# Mutating a minibinder against a Lysobacter DUF4189 protein

The target was a DUF4189 domain-containing protein from Lysobacter enzymogenes, possibly a single domain of it, and the binder was a helical miniprotein of 63 residues.

Target sequence: MRSVYRPNAALLSLALVCGFFATSANACPQGMIPNPIGAGGQAECVPGSNYQNWGSAGGGGSSATVYDGYGAFALDEQSLKLGVSDPKDLFRNERQAKRSALKSCKENGGVDCKIVLTFVNECAVTMFGATDSSGSKLAIYTGKGVDTEHAGNEALAKCKATGSPMCEPGQSDCVERWRND

Starting binder sequence: MSTKEKFRELSDEELEREGDFKERIWDIIKEIKFGNSEEVLEELEEKMEILREEMERRKEEKQ

The predicted pose of the binder on its target:
């Protein structure tokens, strides 16, 4: 299972750095020593004789590479077969995500699949609408944004702008930055 | 406004169209292997059930 949406050690370091580091049961990070004054103290670890190594991790040119998260949607507009880039894969670039989405669309039975959305470090959604007043002709609109709410609002706006009498949320997907550790 | 409240504001004809619309979407999403299709289907089925309950309520009122 991929760790794209799971808080891994890198994401936990990013999101809860002070809390997690402060709550570690282990000895302090390299360059720090347990606070000798201790009890009720503000810092669990203080600089020691190896403190310089701690700073290097933050500013010394870490070798870990951070990649953008890529995703894509593909659609066969005639059959409304949708393809979504595989959430289990971590794509290095937009082309890889597009290829995955097109493969997904064809596997779902699409014949004339085309890319309808690409998104980077964000969420994307689909929105079903109707192109007629009776609701008999379906269409799919897309939106993207920082979260599913913003992506949904964009897709809904497109659905309403076409005069669709009905709009129904469909699939969603979020991609985020990741590290090759 | 809740889904139930939204459906109660619809005319009988509008409510029937909403039902047909959601059923067609359900059929499309059911065939998709990737993405969050199970979550989408579950949410759509909940809306469809509420819609059916409202249709039954209106039917009983007309008897």
């Amino acid at each position: 299972m991929r760790s794209v949406y799971r808080p891994n050690a890198a994401l936990l370091s990013l999101a809860l750095v002070c809390g997690f580091f402060a709550t570690s049961a282990n000895a302090c990070p390299q360059g720090m020593i347990p606070n000798p004054i201790g009890a009720g103290g503000q810092a669990e670890c203080v600089p020691g004789s190896n403190y310089q190594n701690w700073g290097s991790a933050g500013g010394g040119g870490s070798s870990a590479t951070v990649y953008d998260g890529y995703g894509a949607f593909a659609l066969d507009e005639q059959s409304l077969k949708l393809g979504v880039s595989d959430p289990k894969d971590l794509f290095r670039n937009e082309r890889q995500a597009k290829r995955s989405a097109l493969k997904s669309c064809k596997e779902n039975g699409g014949v004339d699949c085309k890319i309808v959305l690409t998104f980077v470090n964000e969420c994307a959604v689909t929105m079903f609408g109707a192109t007629d007043s009776s609701g008999s002709k379906l269409a799919i609109y897309t939106g993207k944004g920082v979260d599913t709410e913003h992506a949904g609002n964009e897709a809904l706006a497109k659905c309403k702008a076409t005069g669709s009498p009905m709009c129904e949320p469909g699939q969603s997907d979020c991609v985020e930055r990741w590290r090759n550790d | 406004m809740s889904t139930k409240e939204k459906f109660r504001e619809l005319s009988d004809e509008e409510l029937e169209r909403e039902g047909d619309f959601k059923e067609r979407i359900w059929d499309i999403i059911k065939e998709i292997k990737f993405g969050n299709s199970e979550e989408v289907l579950e949410e759509l089925e909940e809306k469809m059930e509420i819609l059916r309950e409202e249709m039954e309520r209106r039917k009983e009122e007309k008897q």

The site lay mainly on the target's β-strands, which presented Leu80, Leu82, Phe128, Leu138 and the stretch from Met166 to Asp173, bordered by a loop around Ser134. The binder faced it with its second and third helices and their connecting loop.

All structures and effects came from comparing computed models, and none was measured. Each step mutated the incumbent, the best binder so far.

## Step 1: Ile25Asp, Ser37His and Leu44His

In the starting binder, Ile25 packed against target Phe128 and Glu168, Ser37 hydrogen-bonded to target Gln171, and Leu44 rested on Glu168. Replacing all three greatly reduced predicted binding, and no reliable pose emerged. Aspartate between an aromatic ring and another carboxylate was a plausible liability, although its effect could not be separated from the others.

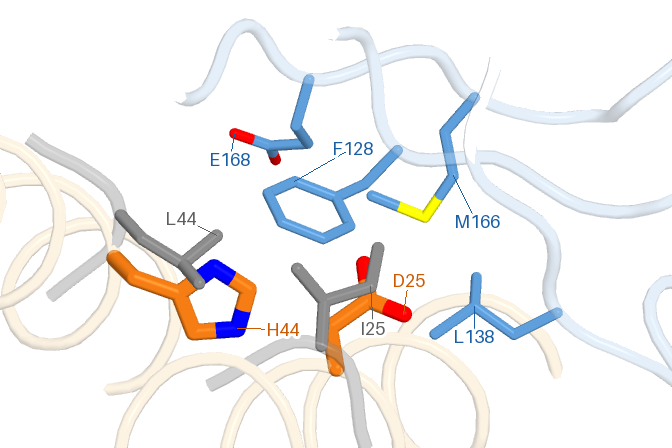
Ile25Asp and Leu44His near target Phe128, Leu138, Met166 and Glu168, with old side chains gray, new ones orange and target residues blue. Here and below, any dashes link polar atoms that lie close in one sampled model; the text follows the consensus of the predictions, so the two can differ.

## Step 2: Val40Leu

Val40, in the third helix, lay against target Gly170. Leucine weakened the modelled interaction. It reached target Gln171 as well, but binder Ser37 lost its hydrogen bond to that residue and binder Glu18 left target Met166. A glycine lets a helix approach closely, and the longer side chain may have disturbed that fit.

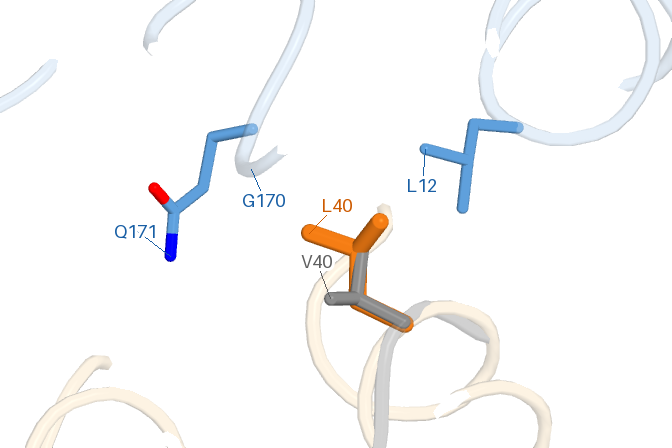
Val40Leu with target Leu12, Gly170 and Gln171, the old binder superimposed on the new pose.

## Step 3: Lys33Arg

Loop residue Lys33 hydrogen-bonded through its backbone to target Asn108. With arginine, predicted binding was essentially unchanged, so lysine stayed. The backbone bond survived and a salt bridge to target Glu107 appeared, while binder Phe21 lost contact with target Glu168. Exposed ion pairs compete with water, which may explain the lack of benefit.

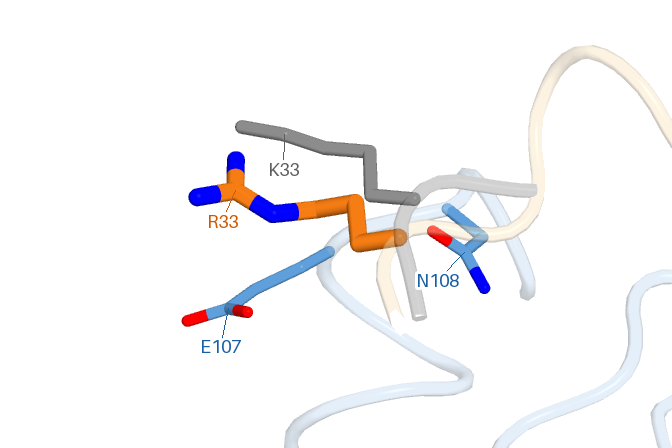
Lys33Arg beside target Glu107 and Asn108.

## Step 4: Val40Thr

Threonine offered nearly the shape of Val40, which covered target Gly170, with a hydroxyl replacing a methyl. The calculation disfavored it, even though it kept the packing and hydrogen-bonded to the Gly170 backbone. That bond perhaps failed to repay the cost of stripping water from the hydroxyl. Together with leucine, this suggested a position sensitive to both size and polarity.

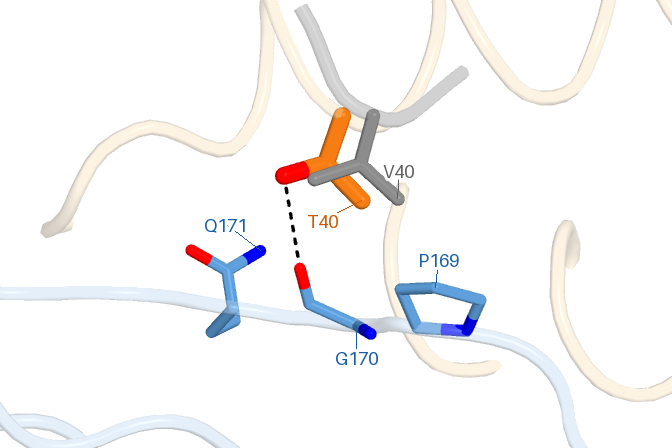
Val40Thr beside target Pro169, Gly170 and Gln171.

## Step 5: Arg17Ser, Phe21Tyr and Val40Thr

In the second helix, Arg17 touched target Ser134 and Met166, while Phe21 nestled among target Phe128, Gly129, Leu138 and residues 166 to 168. Both were mutated along with Val40, the partner of target Gly170. The variant was far inferior by the score and had no trustworthy pose. Val40Thr had already been unfavorable alone, and burying a tyrosine hydroxyl may have added to the cost.

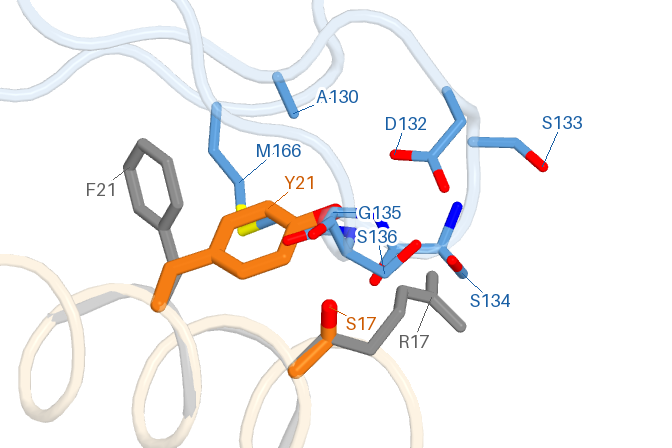
Phe21Tyr and Arg17Ser overlaid on the earlier pose, near target Ala130, Asp132 to Ser136, and Met166.

## Step 6: Ser37Thr

Ser37, early in the third helix, hydrogen-bonded to target Gln171. Threonine made no appreciable difference to predicted binding and was not retained. It formed the same bond, and binder Arg17 picked up target Pro165. Apparently the extra methyl was tolerated without being useful.

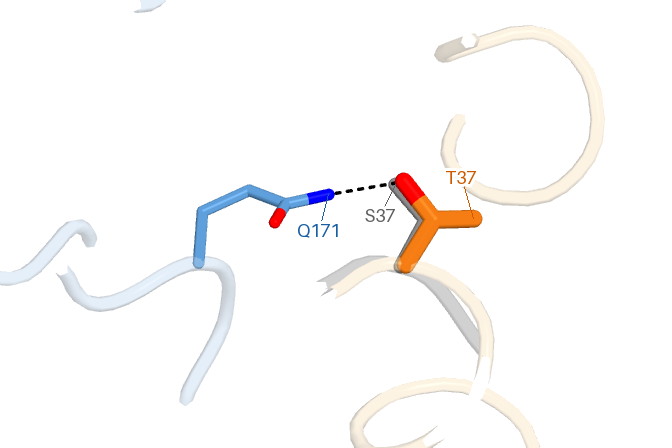
Ser37Thr beside target Gln171.

## Step 7: Arg17Gly

Glycine removed the side chain that Arg17 had laid against target Ser134 and Met166. Predicted binding improved, and this variant became the incumbent.

Gly17 had no persistent target contact, but the binder shifted. Its Glu31 formed a salt bridge with target Lys81, and its Phe34 gained packing on target Phe73 and Gln171. Removing a bulky residue at one end of the interface probably let the other end seat better.

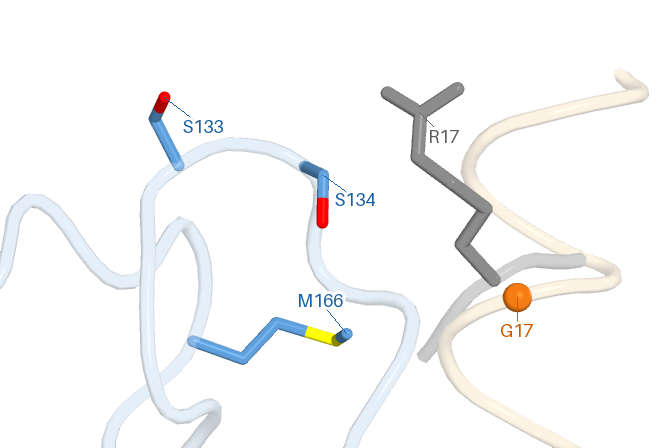
Arg17Gly near target Ser133, Ser134 and Met166.

## Step 8: Ser37Asn

In the new incumbent, Ser37 only grazed target Gln171. The modelled interaction got weaker with asparagine.

The amide did hydrogen-bond to Gln171, and binder Arg24 gained a bond to the backbone of target Ser136. However, the pose moved, separating binder Ile29 from Gln171 and binder Phe34 from target Phe73 and Asp173. The lost packing seemed to outweigh the new bonds.

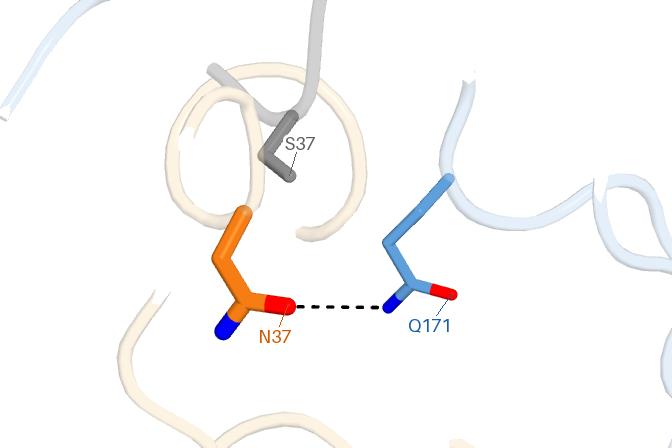
Ser37Asn beside target Gln171.

## Step 9: Ile28Arg, Phe34Leu and Val40Ala

Ile28 packed on target Leu80 and Phe128, Val40 on target Gly170, and Phe34 across target Phe73, Leu82, Val84, Gln171 and Asp173. The triple mutation was strongly disfavored by the calculation.

In a shifted pose, Arg28 kept Phe128 but brought its positive charge near target Lys81. Leu34 touched only target Val84 and Asp86, Ala40 scarcely reached Gly170, and binder Asn36 lost its backbone bond to target Ser172. Repulsion and poorer packing were both plausible causes, but no mutation could be singled out.

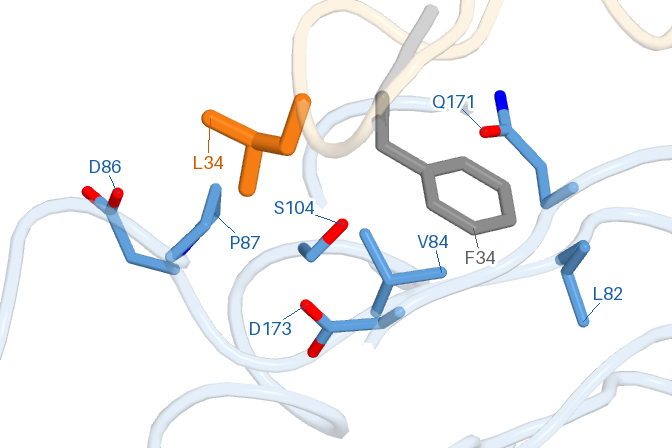
Phe34Leu with target Leu82, Val84, Asp86, Pro87, Ser104, Gln171 and Asp173.

## Step 10: Ile25Val

Valine shortened Ile25, which lay on target Phe128 and Glu168, by one carbon. Predicted binding held level, and the incumbent stood.

Val25 kept both partners. As the pose adjusted, binder Phe21 gained target Ala130 and Cys167, while binder Glu31 lost its salt bridge and Phe34 left target Phe73. The gains and losses appeared to cancel.

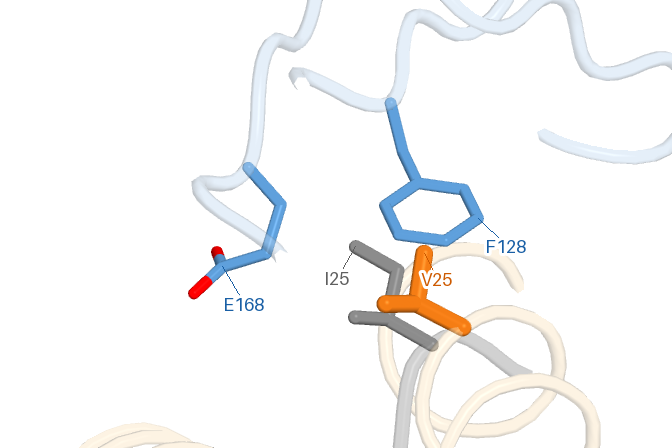
Ile25Val against target Phe128 and Glu168.

## Step 11: Arg24Val, Ile29Ser and Leu44Arg

Binder Arg24 lay on target Leu138, Ile29 on target Phe128 and Gln171, and Leu44 on target Glu168. Changing them together made the modelled interaction much weaker, leaving no dependable pose to inspect. Serine may have uncovered part of Phe128, and valine suits a helix less well than arginine, but the individual effects remained unknown.

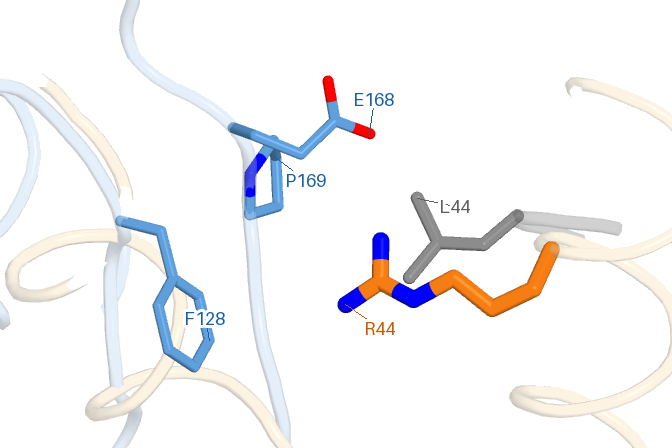
Leu44Arg overlaid on the earlier pose, near target Phe128, Glu168 and Pro169.

## Step 12: Ile32Asn

Ile32, in the connecting loop, packed on target Leu82 and made a backbone hydrogen bond to target Gln171. Asparagine proved superior by the score and was carried forward.

Asn32 kept that bond and added others to target Asn108 and the Leu82 backbone. The pose shifted, bringing binder Phe21 onto target Ala130 and Cys167, although Asn36 lost its backbone bond to target Ser172. The amide likely satisfied polar groups that isoleucine could not.

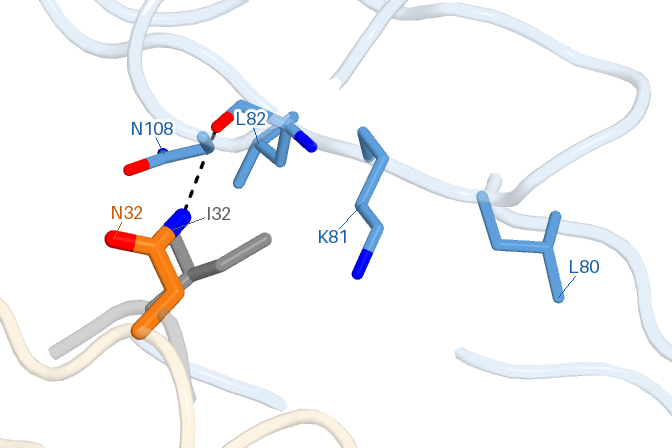
Ile32Asn among target Leu80, Lys81, Leu82 and Asn108.

## Step 13: Gly19Tyr

Gly19, in the second helix, had no lasting contact with the target. Tyrosine left predicted binding about where it was and was not adopted. Small contacts appeared elsewhere, but the ring found no partner, presumably because this position faced away from the site.

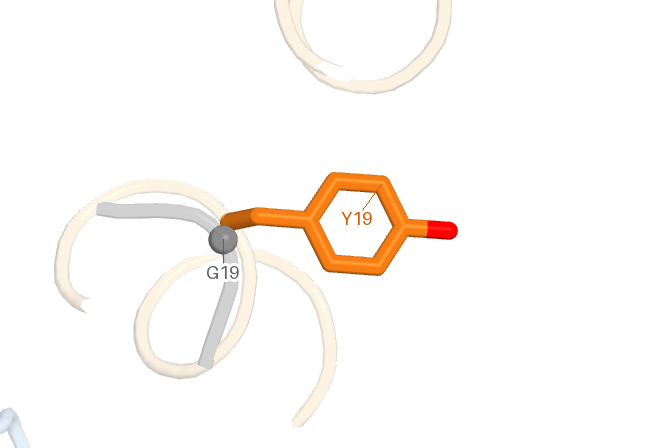
Gly19Tyr, with the old binder superimposed on the new pose and no target residue near enough to draw.

## Step 14: Ile25Tyr

Tyrosine was next placed at Ile25, over target Phe128 and Glu168. Predicted binding fell sharply.

Tyr25 kept those contacts, reached target Gly170 and hydrogen-bonded to target Thr126. Yet binder Ile29 came off Phe128, and Phe21 off target Cys167. Since the smaller valine had been tolerated, the ring probably crowded its neighbours out of position.

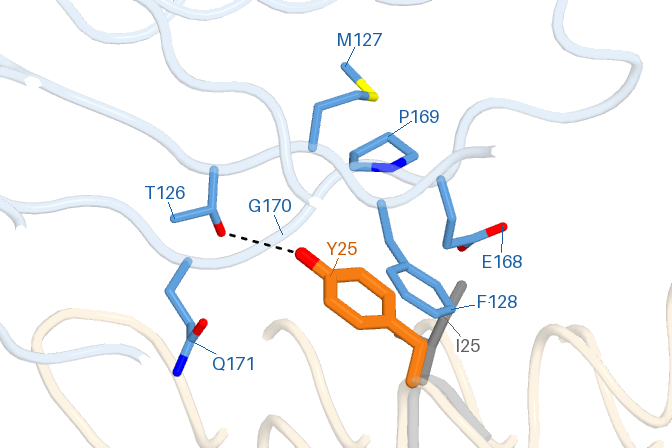
Ile25Tyr among target Thr126 to Phe128 and Glu168 to Gln171.

## Step 15: Asn32Lys

Asn32 hydrogen-bonded to target Asn108, Gln171 and the Leu82 backbone. The calculation rated lysine about equal, so asparagine remained.

Lys32 kept its backbone bond to Gln171, packed on Asn108 and hydrogen-bonded to target Ser104, while binder Ser37 lost its bond to Gln171. This position thus seemed to accept different polar side chains, given a partner for each.

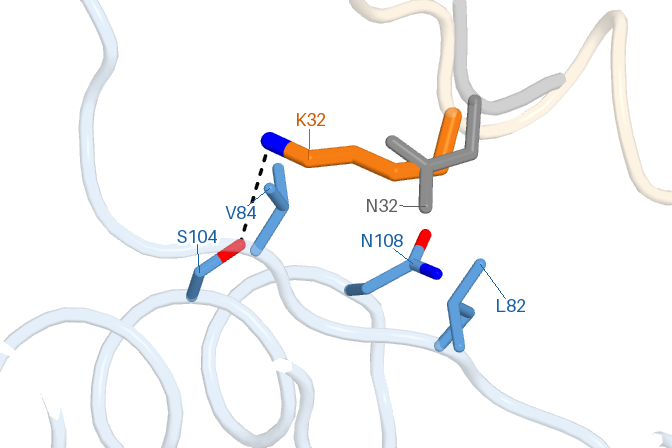
Asn32Lys with target Leu82, Val84, Ser104 and Asn108.

## Step 16: Phe21Leu

Phe21 now contacted target Phe128, Gly129, Ala130, Leu138, Met166, Cys167 and Glu168. Leucine reduced predicted binding.

Of those partners, Leu21 kept only Met166. Binder Lys22 and Ile25 also met that methionine, while more distant contacts were lost, including binder Phe34 with target Asp173. Hydrophobicity alone appeared insufficient, and the broad, flat ring was probably needed to fill this space.

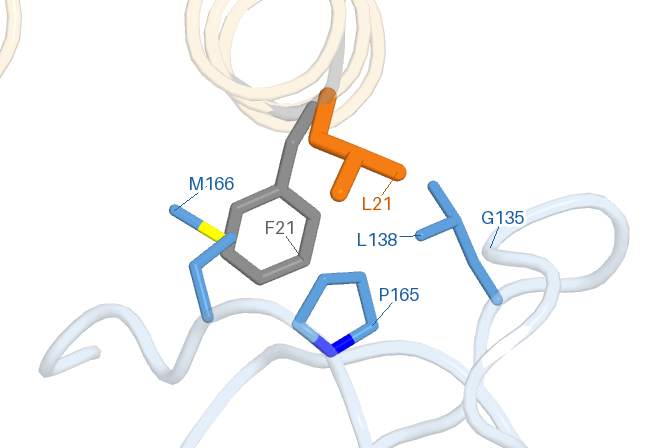
Phe21Leu with target Gly135, Leu138, Pro165 and Met166, the old binder superimposed on the new pose.

## Step 17: Asp20Asn, Ile25Val and Glu31Met

Along the second helix, Asp20 brushed target Ser134, Ile25 packed on target Phe128 and Glu168, and Glu31 formed a salt bridge with target Lys81. The modelled interaction grew stronger with this combination, and all three mutations were kept.

Asn20 hydrogen-bonded to the Ser134 backbone and packed on target Gly135, with which binder Phe21 gained a backbone hydrogen bond. Val25 retained its partners, and Met31 packed against Lys81. Closer engagement of the target loop was a plausible cause, since a neutral amide can donate hydrogen bonds that a carboxylate cannot. Ile25Val had been neutral in an earlier background, however, and neither other mutation was tested alone.

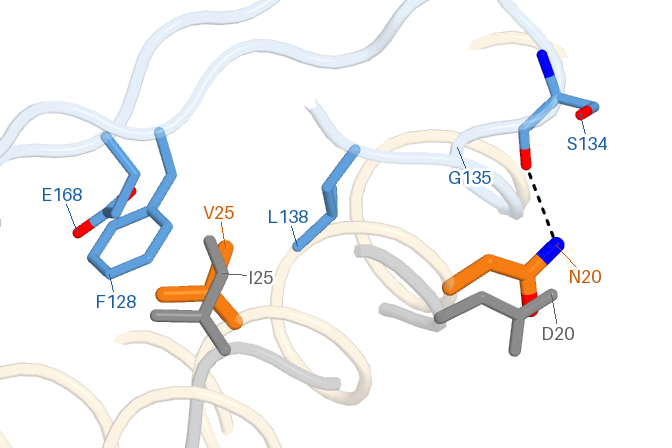
Ile25Val and Asp20Asn with target Phe128, Ser134, Gly135, Leu138 and Glu168.

## The resulting design

The best design carried Arg17Gly, Asp20Asn, Ile25Val, Glu31Met and Ile32Asn. Its predicted binding was far better than that of the start, and its interface was modelled with confidence.

Final binder sequence: MSTKEKFRELSDEELEGEGNFKERVWDIIKMNKFGNSEEVLEELEEKMEILREEMERRKEEKQ

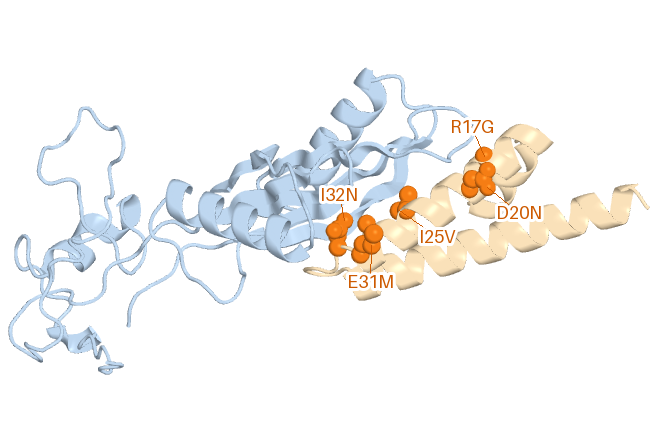
The final complex, with the target pale blue, the binder pale orange and side chains that differ from the start as orange spheres.

## What the predictions favored at this site

The predictions favored a nonpolar helical face over target Phe128, with phenylalanine at binder position 21, valine or isoleucine at 25, and isoleucines at 28 and 29. Phe34 covered a second patch around target Phe73, Leu82 and Val84. The evidence for positions 28, 29 and 34 rested on contacts and combined mutations only. Over target Gly170, compact, nonpolar Val40 was preferred.

Around this core, the models favored glycine over arginine at binder position 17, a hydrogen-bonding side chain at 32 near target Asn108, and serine or threonine at 37 beside target Gln171. Asn20 and Met31 were favored as part of a set. Binder Lys22 and Lys47 paired with target Glu168, though neither was mutated.

The changes to avoid were leucine for the ring at 21, tyrosine's bulk at 25, asparagine at 37, and added length or polarity at 40. Every combination that put a charge into the nonpolar face also fared poorly. New hydrogen bonds did not reliably improve predicted binding, particularly when surrounding packing was lost to make them.